A tryptophan sat just ahead of the Cys-Gly-Pro-Cys motif in the target, a TlpA family protein disulfide reductase from a Chloroflexota bacterium. An 83-residue minibinder was modelled with its fourth strand running past this tryptophan. All structures and binding outcomes described here were computed, and none came from measurement.

Target sequence: MSCAARRAASAAVTVLLLTACGAAASSHAAITSSSRPAVTGRTLEGKAVTLASWRGHPVVLVFWGAWCGPCRDEQPRLNAAYARWTAHGVAFLGVDMRDDLGAALTFQRQLHVPYASVADPDVTIAAGYDIPAAPALAFIDAQGRVGDRVLGSLGVMSDAAFDQELSGLLRGS

Starting binder sequence: MIKEKERKFTFEGKEYIVKVRIEGDIITFSYRLAGSDKPKNEFEILKKYAGKNFLSEKQLKRFKGELQRAFLKAAAELVKELK

Computed backbone of the complex, before any changes:
Amino acid sequence: MSCAARRAASAAVTVLLLTACGAAASSHAAITSSSRPAVTGRTLEGKAVTLASWRGHPVVLVFWGAWCGPCRDEQPRLNAAYARWTAHGVAFLGVDMRDDLGAALTFQRQLHVPYASVADPDVTIAAGYDIPAAPALAFIDAQGRVGDRVLGSLGVMSDAAFDQELSGLLRGS
Amino acid sequence: MIKEKERKFTFEGKEYIVKVRIEGDIITFSYRLAGSDKPKNEFEILKKYAGKNFLSEKQLKRFKGELQRAFLKAAAELVKELK
Repeated sequence: MSCAARRAASAAVTVLLLTACGAAASSHAAITSSSRPAVTGRTLEGKAVTLASWRGHPVVLVFWGAWCGPCRDEQPRLNAAYARWTAHGVAFLGVDMRDDLGAALTFQRQLHVPYASVADPDVTIAAGYDIPAAPALAFIDAQGRVGDRVLGSLGVMSDAAFDQELSGLLRGS
Repeated sequence: MIKEKERKFTFEGKEYIVKVRIEGDIITFSYRLAGSDKPKNEFEILKKYAGKNFLSEKQLKRFKGELQRAFLKAAAELVKELK
């Protein structure tokens, strides 16, 4: 009752796919190809960067801008979080939302930001992650799947909650 | 020129005040317990990115926390009124 019928059906299905079933295949293919935002671009220093290079590692995306007062206020806590988690294989990548380059570089220097940021001059990266404002975090697992997004970043998220989120991502690696 | 507006909202029996402030190109969002001077949550956006879909229901579902969602719903109403 179980297995033998499936081998006979495959030949007929192949013929149907060549002649008539293009629409059904295209709707399924569209679902499987959607929604993982790429991060491709250059750091503020001009180095090429792509999020795909962090496959195998959880990633914290940090959405910020030099124009953003609360981003400046939280940066020391982000630096401490980086120090706690980088040895555990967690990557941090800033996303600098529509900034004057000089102001952005000054922000990084003054606050001793320990991780790189990709430039997002058109806010396309942030829009792809559904991030409407800064500061915000997006948590990405080792397989590149987008987990939680936290608008307000560490202003609404305790250090313990942040650490719990990353512990969870590492266990799911 | 500075535009700002406050509104009360209630969450789990407590009263909060949401504040939206527009100054130049920046919109600032915060809330506080009624009777407190200290905001609990503050974030900003460049005004040109606060379009029609800003803080839509679909966008809000992407964020954790029932209090934060209540705050953001109240903030979205204020943004419409200030525009």

Every substitution was made in the binder, and each mutant was compared with its parent, the best design up to that point.

The first mutant changed glutamate 44 to valine and tyrosine 49 to phenylalanine, and predicted binding showed little change. On the fourth strand, Val44 gave up a hydrogen bond to the backbone of target Gly69 but added packing against Trp67 and Cys68. In the following loop, Phe49 stayed on target Val123 and left Arg98. Gains and losses may have cancelled, and the parent was kept.

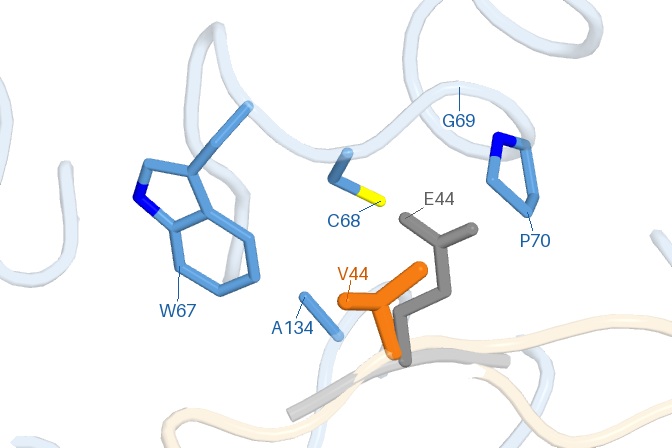
Glutamate 44 to valine near target Trp67, Gly69 and Pro70, with the old side chain gray, the new one orange and target residues blue. These views use one predicted model apiece and draw its polar contacts as dashes; only those that persist from model to model count as bonds in the text.

Due to phenylalanine 43 to tyrosine and phenylalanine 63 to leucine, made together, the predicted interaction was undermined. The parent's strand residue Phe43 had rested on target Ala133 and Leu151, and its loop residue Phe63 on Pro132, Arg149 and Leu151. An added hydroxyl or a lost ring might disturb this largely nonpolar patch, but the mutant could not be placed reliably, and neither substitution could be singled out.

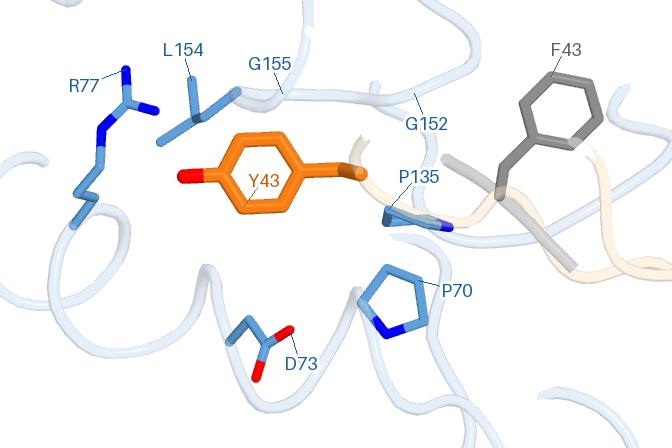
Phenylalanine 43 to tyrosine, overlaid on the parent's pose, near target Pro70, Pro135 and Gly152.

With lysine 40 changed to isoleucine, binding was expected to be far better. This fourth-strand residue only grazed target Gly155 before, and Gly155 and Val156 afterward, so its own contacts did not explain the gain. Binder Asn41 acquired a hydrogen bond to the backbone of target Leu151, while binder Lys48 moved away from the like charge of target Arg98. Isoleucine favors strands and may have steadied this one. The mutant became the parent.

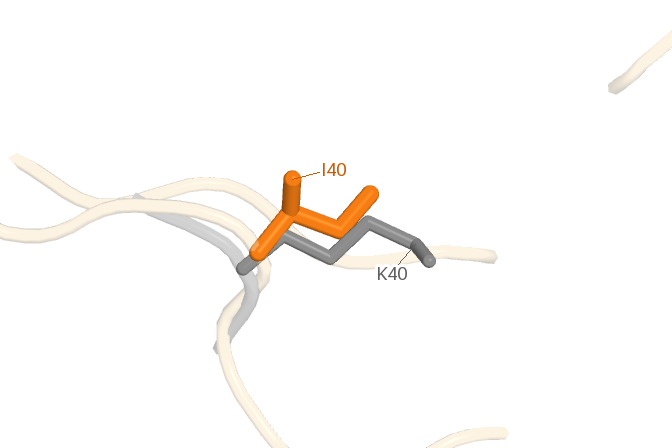
Lysine 40 to isoleucine, with the old binder overlaid on the new pose and no target residue near enough to draw.

Glutamate 42 to isoleucine rendered the binder far less potent in the prediction. Glu42, on the same strand, had lain against target Pro70. The mutant had no dependable pose, which left the cause unknown, but isoleucine evidently did not suit every position on this strand.

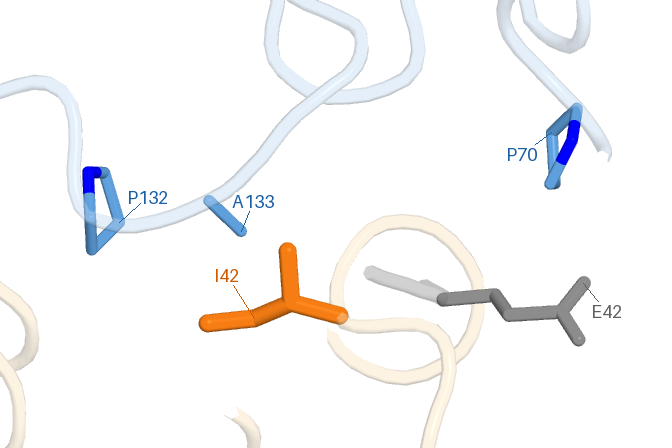
Glutamate 42 to isoleucine near target Pro70, Pro132 and Ala133.

Glutamate 44 to phenylalanine hindered predicted binding. Like valine, the ring packed against target Trp67, Cys68 and Pro70 and lacked the hydrogen bond to Gly69. Elsewhere, binder Leu46 left target Trp67 and binder Phe54 left Pro132, although binder Asp25 gained a salt bridge to Arg98. The bulky ring may have shifted its neighbors, and it was not retained.

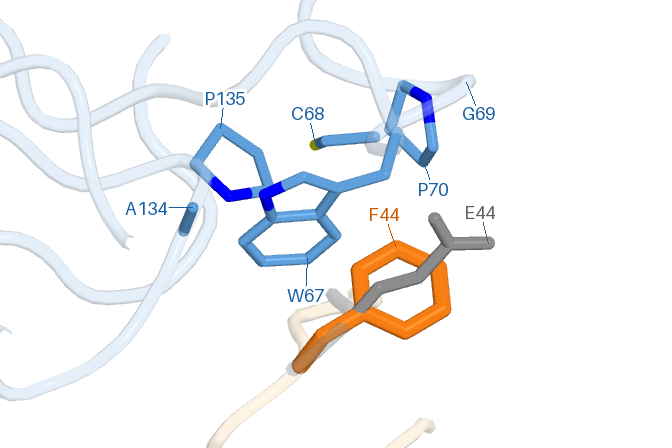
Glutamate 44 to phenylalanine beside target Trp67, Cys68, Gly69 and Pro70.

The mutant with leucine 46 changed to valine was predicted to bind far more loosely. Leu46, late in the fourth strand, had spanned target Trp67 and Asp99, whereas valine reached only Trp67. The shorter side chain probably filled this space less well.

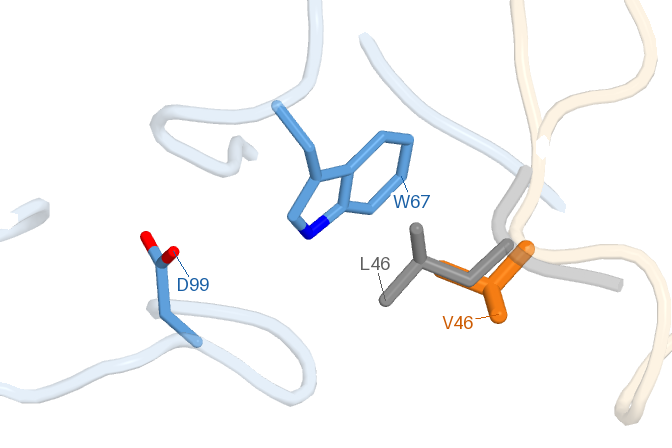
Leucine 46 to valine beside target Trp67 and Asp99.

For asparagine 41 to aspartate, the predicted change in binding was a decrease. Asn41 had hydrogen-bonded to the backbone of target Leu151, while aspartate bonded to Ser153 instead and packed on Gly152. Both touched Val156. A carboxylate cannot donate a hydrogen bond as an amide can, and is costlier to remove from water, which may have outweighed the new contacts.

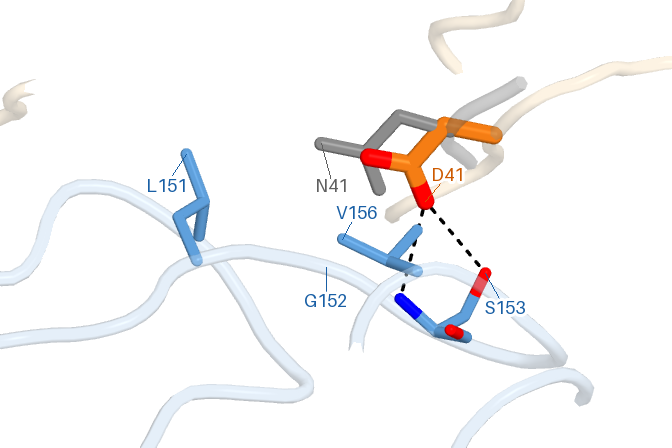
Asparagine 41 to aspartate near target Leu151, Gly152, Ser153 and Val156.

Arginine 62 to leucine weakened the modelled interaction. From the binder's first helix, Arg62 had formed a salt bridge with target Asp130. Leucine packed against Asp130 and Arg149 but offered neither a complementary charge, so nonpolar contact seemed a poor exchange for the ion pair.

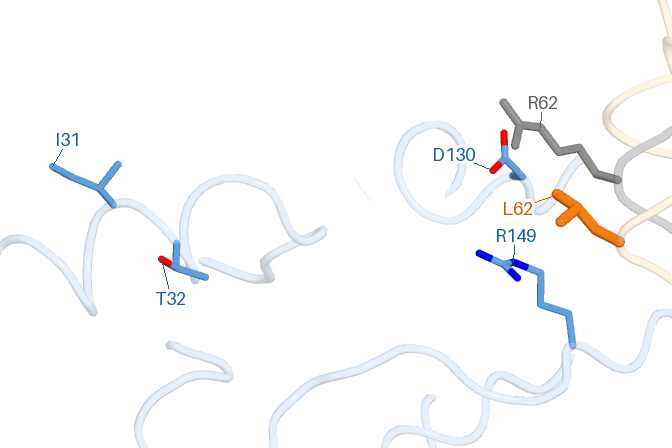
Arginine 62 to leucine near target Asp130 and Arg149.

When leucine 46 was changed to histidine, the expected binding was much poorer. The ring only brushed target Trp67 and lost Asp99, and binder Lys48 again approached the positive charge of target Arg98. Together with valine, this suggested that the position needed an extended aliphatic portion to lie against the tryptophan.

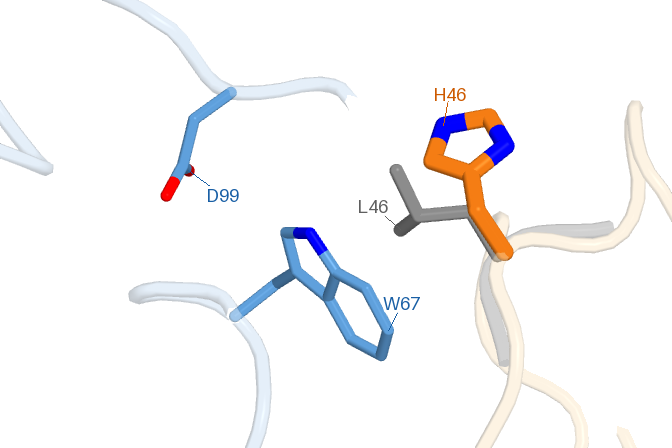
Leucine 46 to histidine beside target Trp67 and Asp99.

Tyrosine 49 to aspartate made the binder more potent in the prediction. The tyrosine had hydrogen-bonded to the backbone of target Arg98 and Pro121. Aspartate surrendered those bonds but formed a salt bridge with Arg98 and still touched Val123. Binder Leu46 and Lys48 also packed against the arginine. Charge pairing probably anchored the loop despite the nearby lysine, and this mutant became the parent.

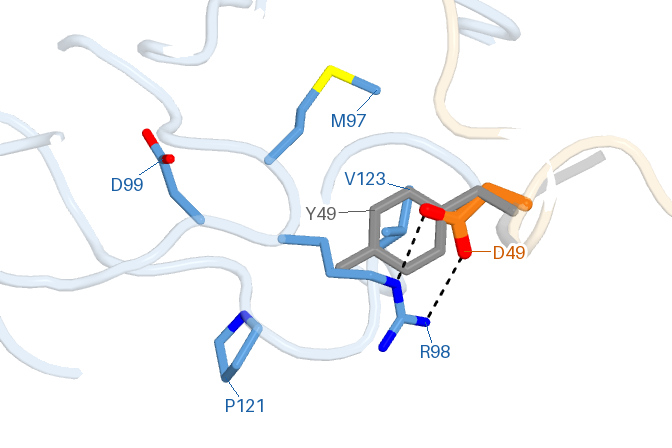
Tyrosine 49 to aspartate near target Arg98, Pro121 and Val123.

Isoleucine 26 to tyrosine greatly hindered predicted binding. Both side chains reached target Trp67 from the binder's third strand, so the contacts offered no explanation. The larger ring may have fitted badly against the tryptophan or within the binder itself.

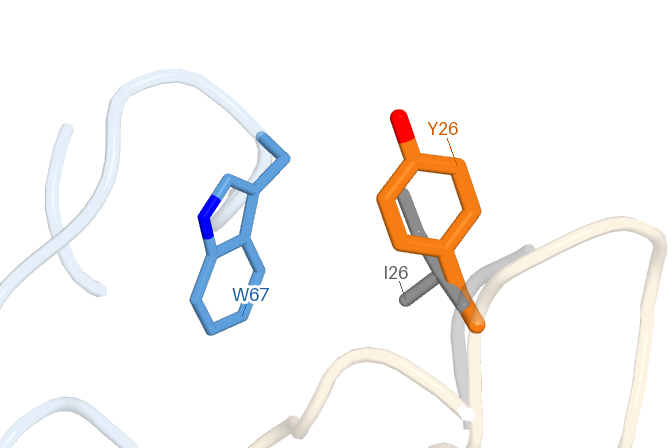
Isoleucine 26 to tyrosine beside target Trp67.

The mutant with leucine 46 changed to arginine was predicted to bind about as tightly as its parent. Arginine preserved the packing on target Trp67 and Arg98 and added a hydrogen bond to the Arg98 backbone. Its long aliphatic stem apparently stood in for leucine where valine and histidine had not. With no clear gain, Leu46 stayed.

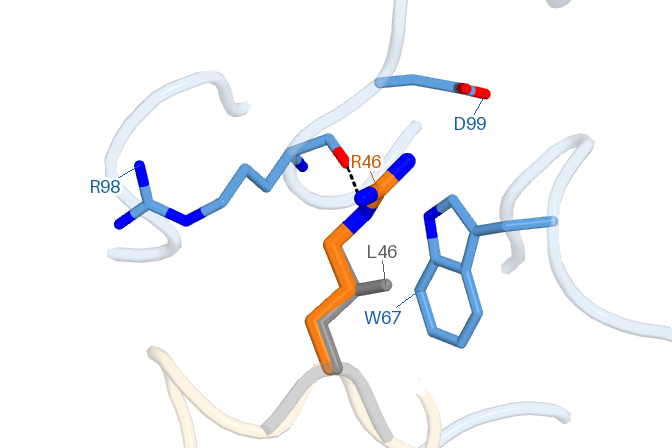
Leucine 46 to arginine near target Trp67, Arg98 and Asp99.

Combining leucine 46 to arginine with glutamine 68 to valine gave a large decrease in predicted binding, and no reliable pose. Since Arg46 alone was tolerated, the loss pointed to Val68, by itself or in this combination. Gln68, in the binder's second helix, had made only marginal contact with target Leu151, so valine's low helix propensity was one possible cause.

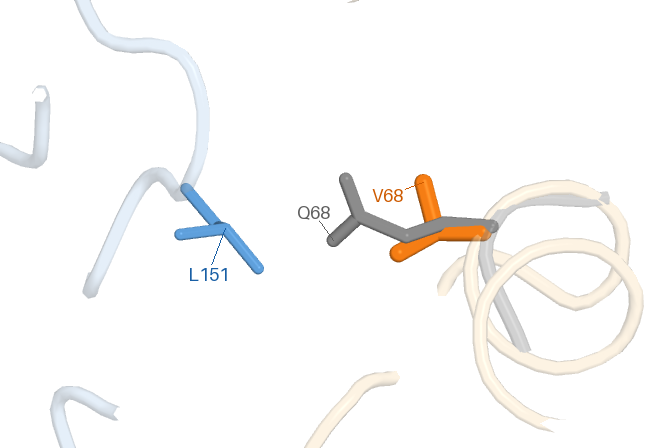
Glutamine 68 to valine, overlaid on the parent's pose, near target Leu151.

Aspartate 49 to glutamine severely undermined the predicted interaction. Glutamine still packed on target Arg98 and Val123, but the salt bridge was gone. This supported the inference that aspartate's advantage lay in its negative charge.

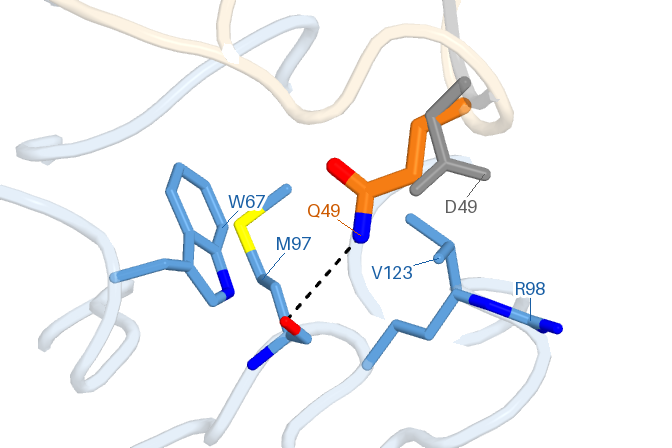
Aspartate 49 to glutamine near target Arg98 and Val123.

With leucine 55 changed to glycine, binding was expected to be poorer. Leu55, in the loop before the first helix, had packed on target Pro132, whereas glycine held no lasting contact. New hydrogen bonds from binder residues 41 and 42 to target Ser153 did not compensate. Glycine probably uncovered the proline and loosened the loop.

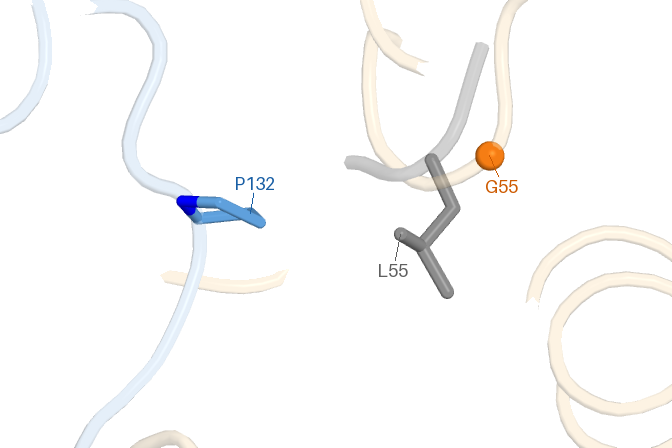
Leucine 55 to glycine beside target Pro132.

Glutamate 44 to alanine lowered the binder's predicted potency. The backbone hydrogen bond with target Ala134 survived, as it had with valine and phenylalanine, but the bond to Gly69 and the packing on Pro70 disappeared. Alanine thus appeared too small for a position where phenylalanine had seemed too large.

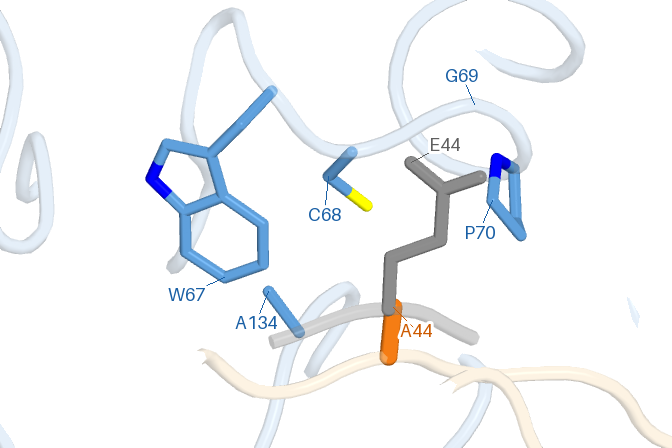
Glutamate 44 to alanine near target Gly69, Pro70 and Ala134.

Valine 20 to alanine and isoleucine 45 to valine together helped predicted binding. Position 20, on the second strand, had no persistent target contact in either form, and Val45 lay on target Ala133 just as isoleucine had. The contacts did not account for the improvement, and neither substitution was tested alone. Both passed into the new parent.

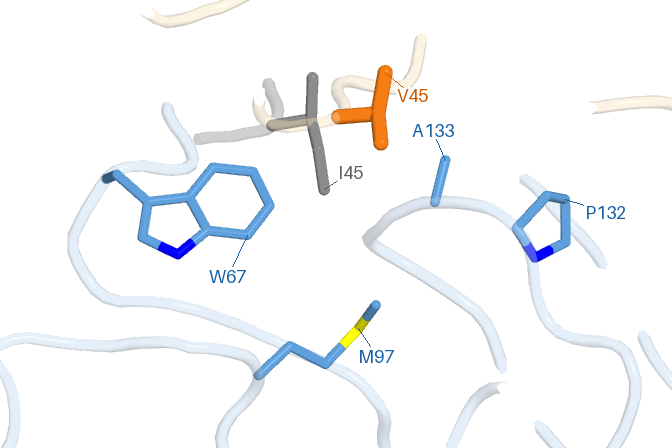
Isoleucine 45 to valine near target Trp67, Pro132 and Ala133.

The mutant with phenylalanine 63 changed to aspartate was predicted to bind more loosely. The ring had covered target Ile131, Pro132, Arg149 and Leu151, whereas aspartate merely skimmed the last two and formed no salt bridge with the arginine. Binder Lys64 also lost its ion pair with target Asp148. This patch appeared to need nonpolar bulk more than charge.

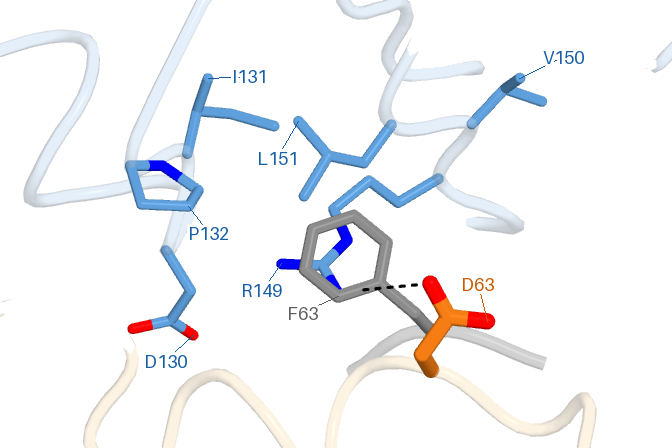
Phenylalanine 63 to aspartate near target Ile131, Pro132, Arg149 and Leu151.

The best design overall carried lysine 40 to isoleucine, tyrosine 49 to aspartate, valine 20 to alanine and isoleucine 45 to valine. It was predicted to bind far better than the starting design, with a confidently modelled interface.

Its sequence: MIKEKERKFTFEGKEYIVKARIEGDIITFSYRLAGSDKPINEFEVLKKDAGKNFLSEKQLKRFKGELQRAFLKAAAELVKELK

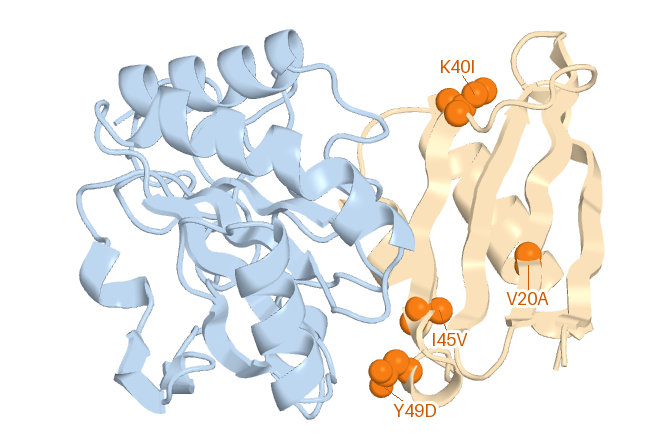
The final complex, with the target pale blue, the binder pale orange and side chains that differ from the start as orange spheres.

For this target, the predictions favored a binder strand that paired its backbone with target Ala134 at position 44. A medium-sized side chain suited that position, with glutamate also bonding to target Gly69. Along the strand, they preferred isoleucine to lysine at 40, asparagine to aspartate at 41 and glutamate to isoleucine at 42. Target Trp67 was best served by binder Ile26 and by leucine or arginine at 46, while binder Phe43, Val45, Phe54, Leu55 and Phe63 covered the nonpolar surface around target Pro132, Ala133 and Leu151.

The predictions also favored complementary charges, with binder Asp49 facing target Arg98 and binder Arg62 facing target Asp130. They disfavored removing either charge, or placing aspartate at 63, glycine at 55, tyrosine at 26, valine or histidine at 46, and alanine or phenylalanine at 44.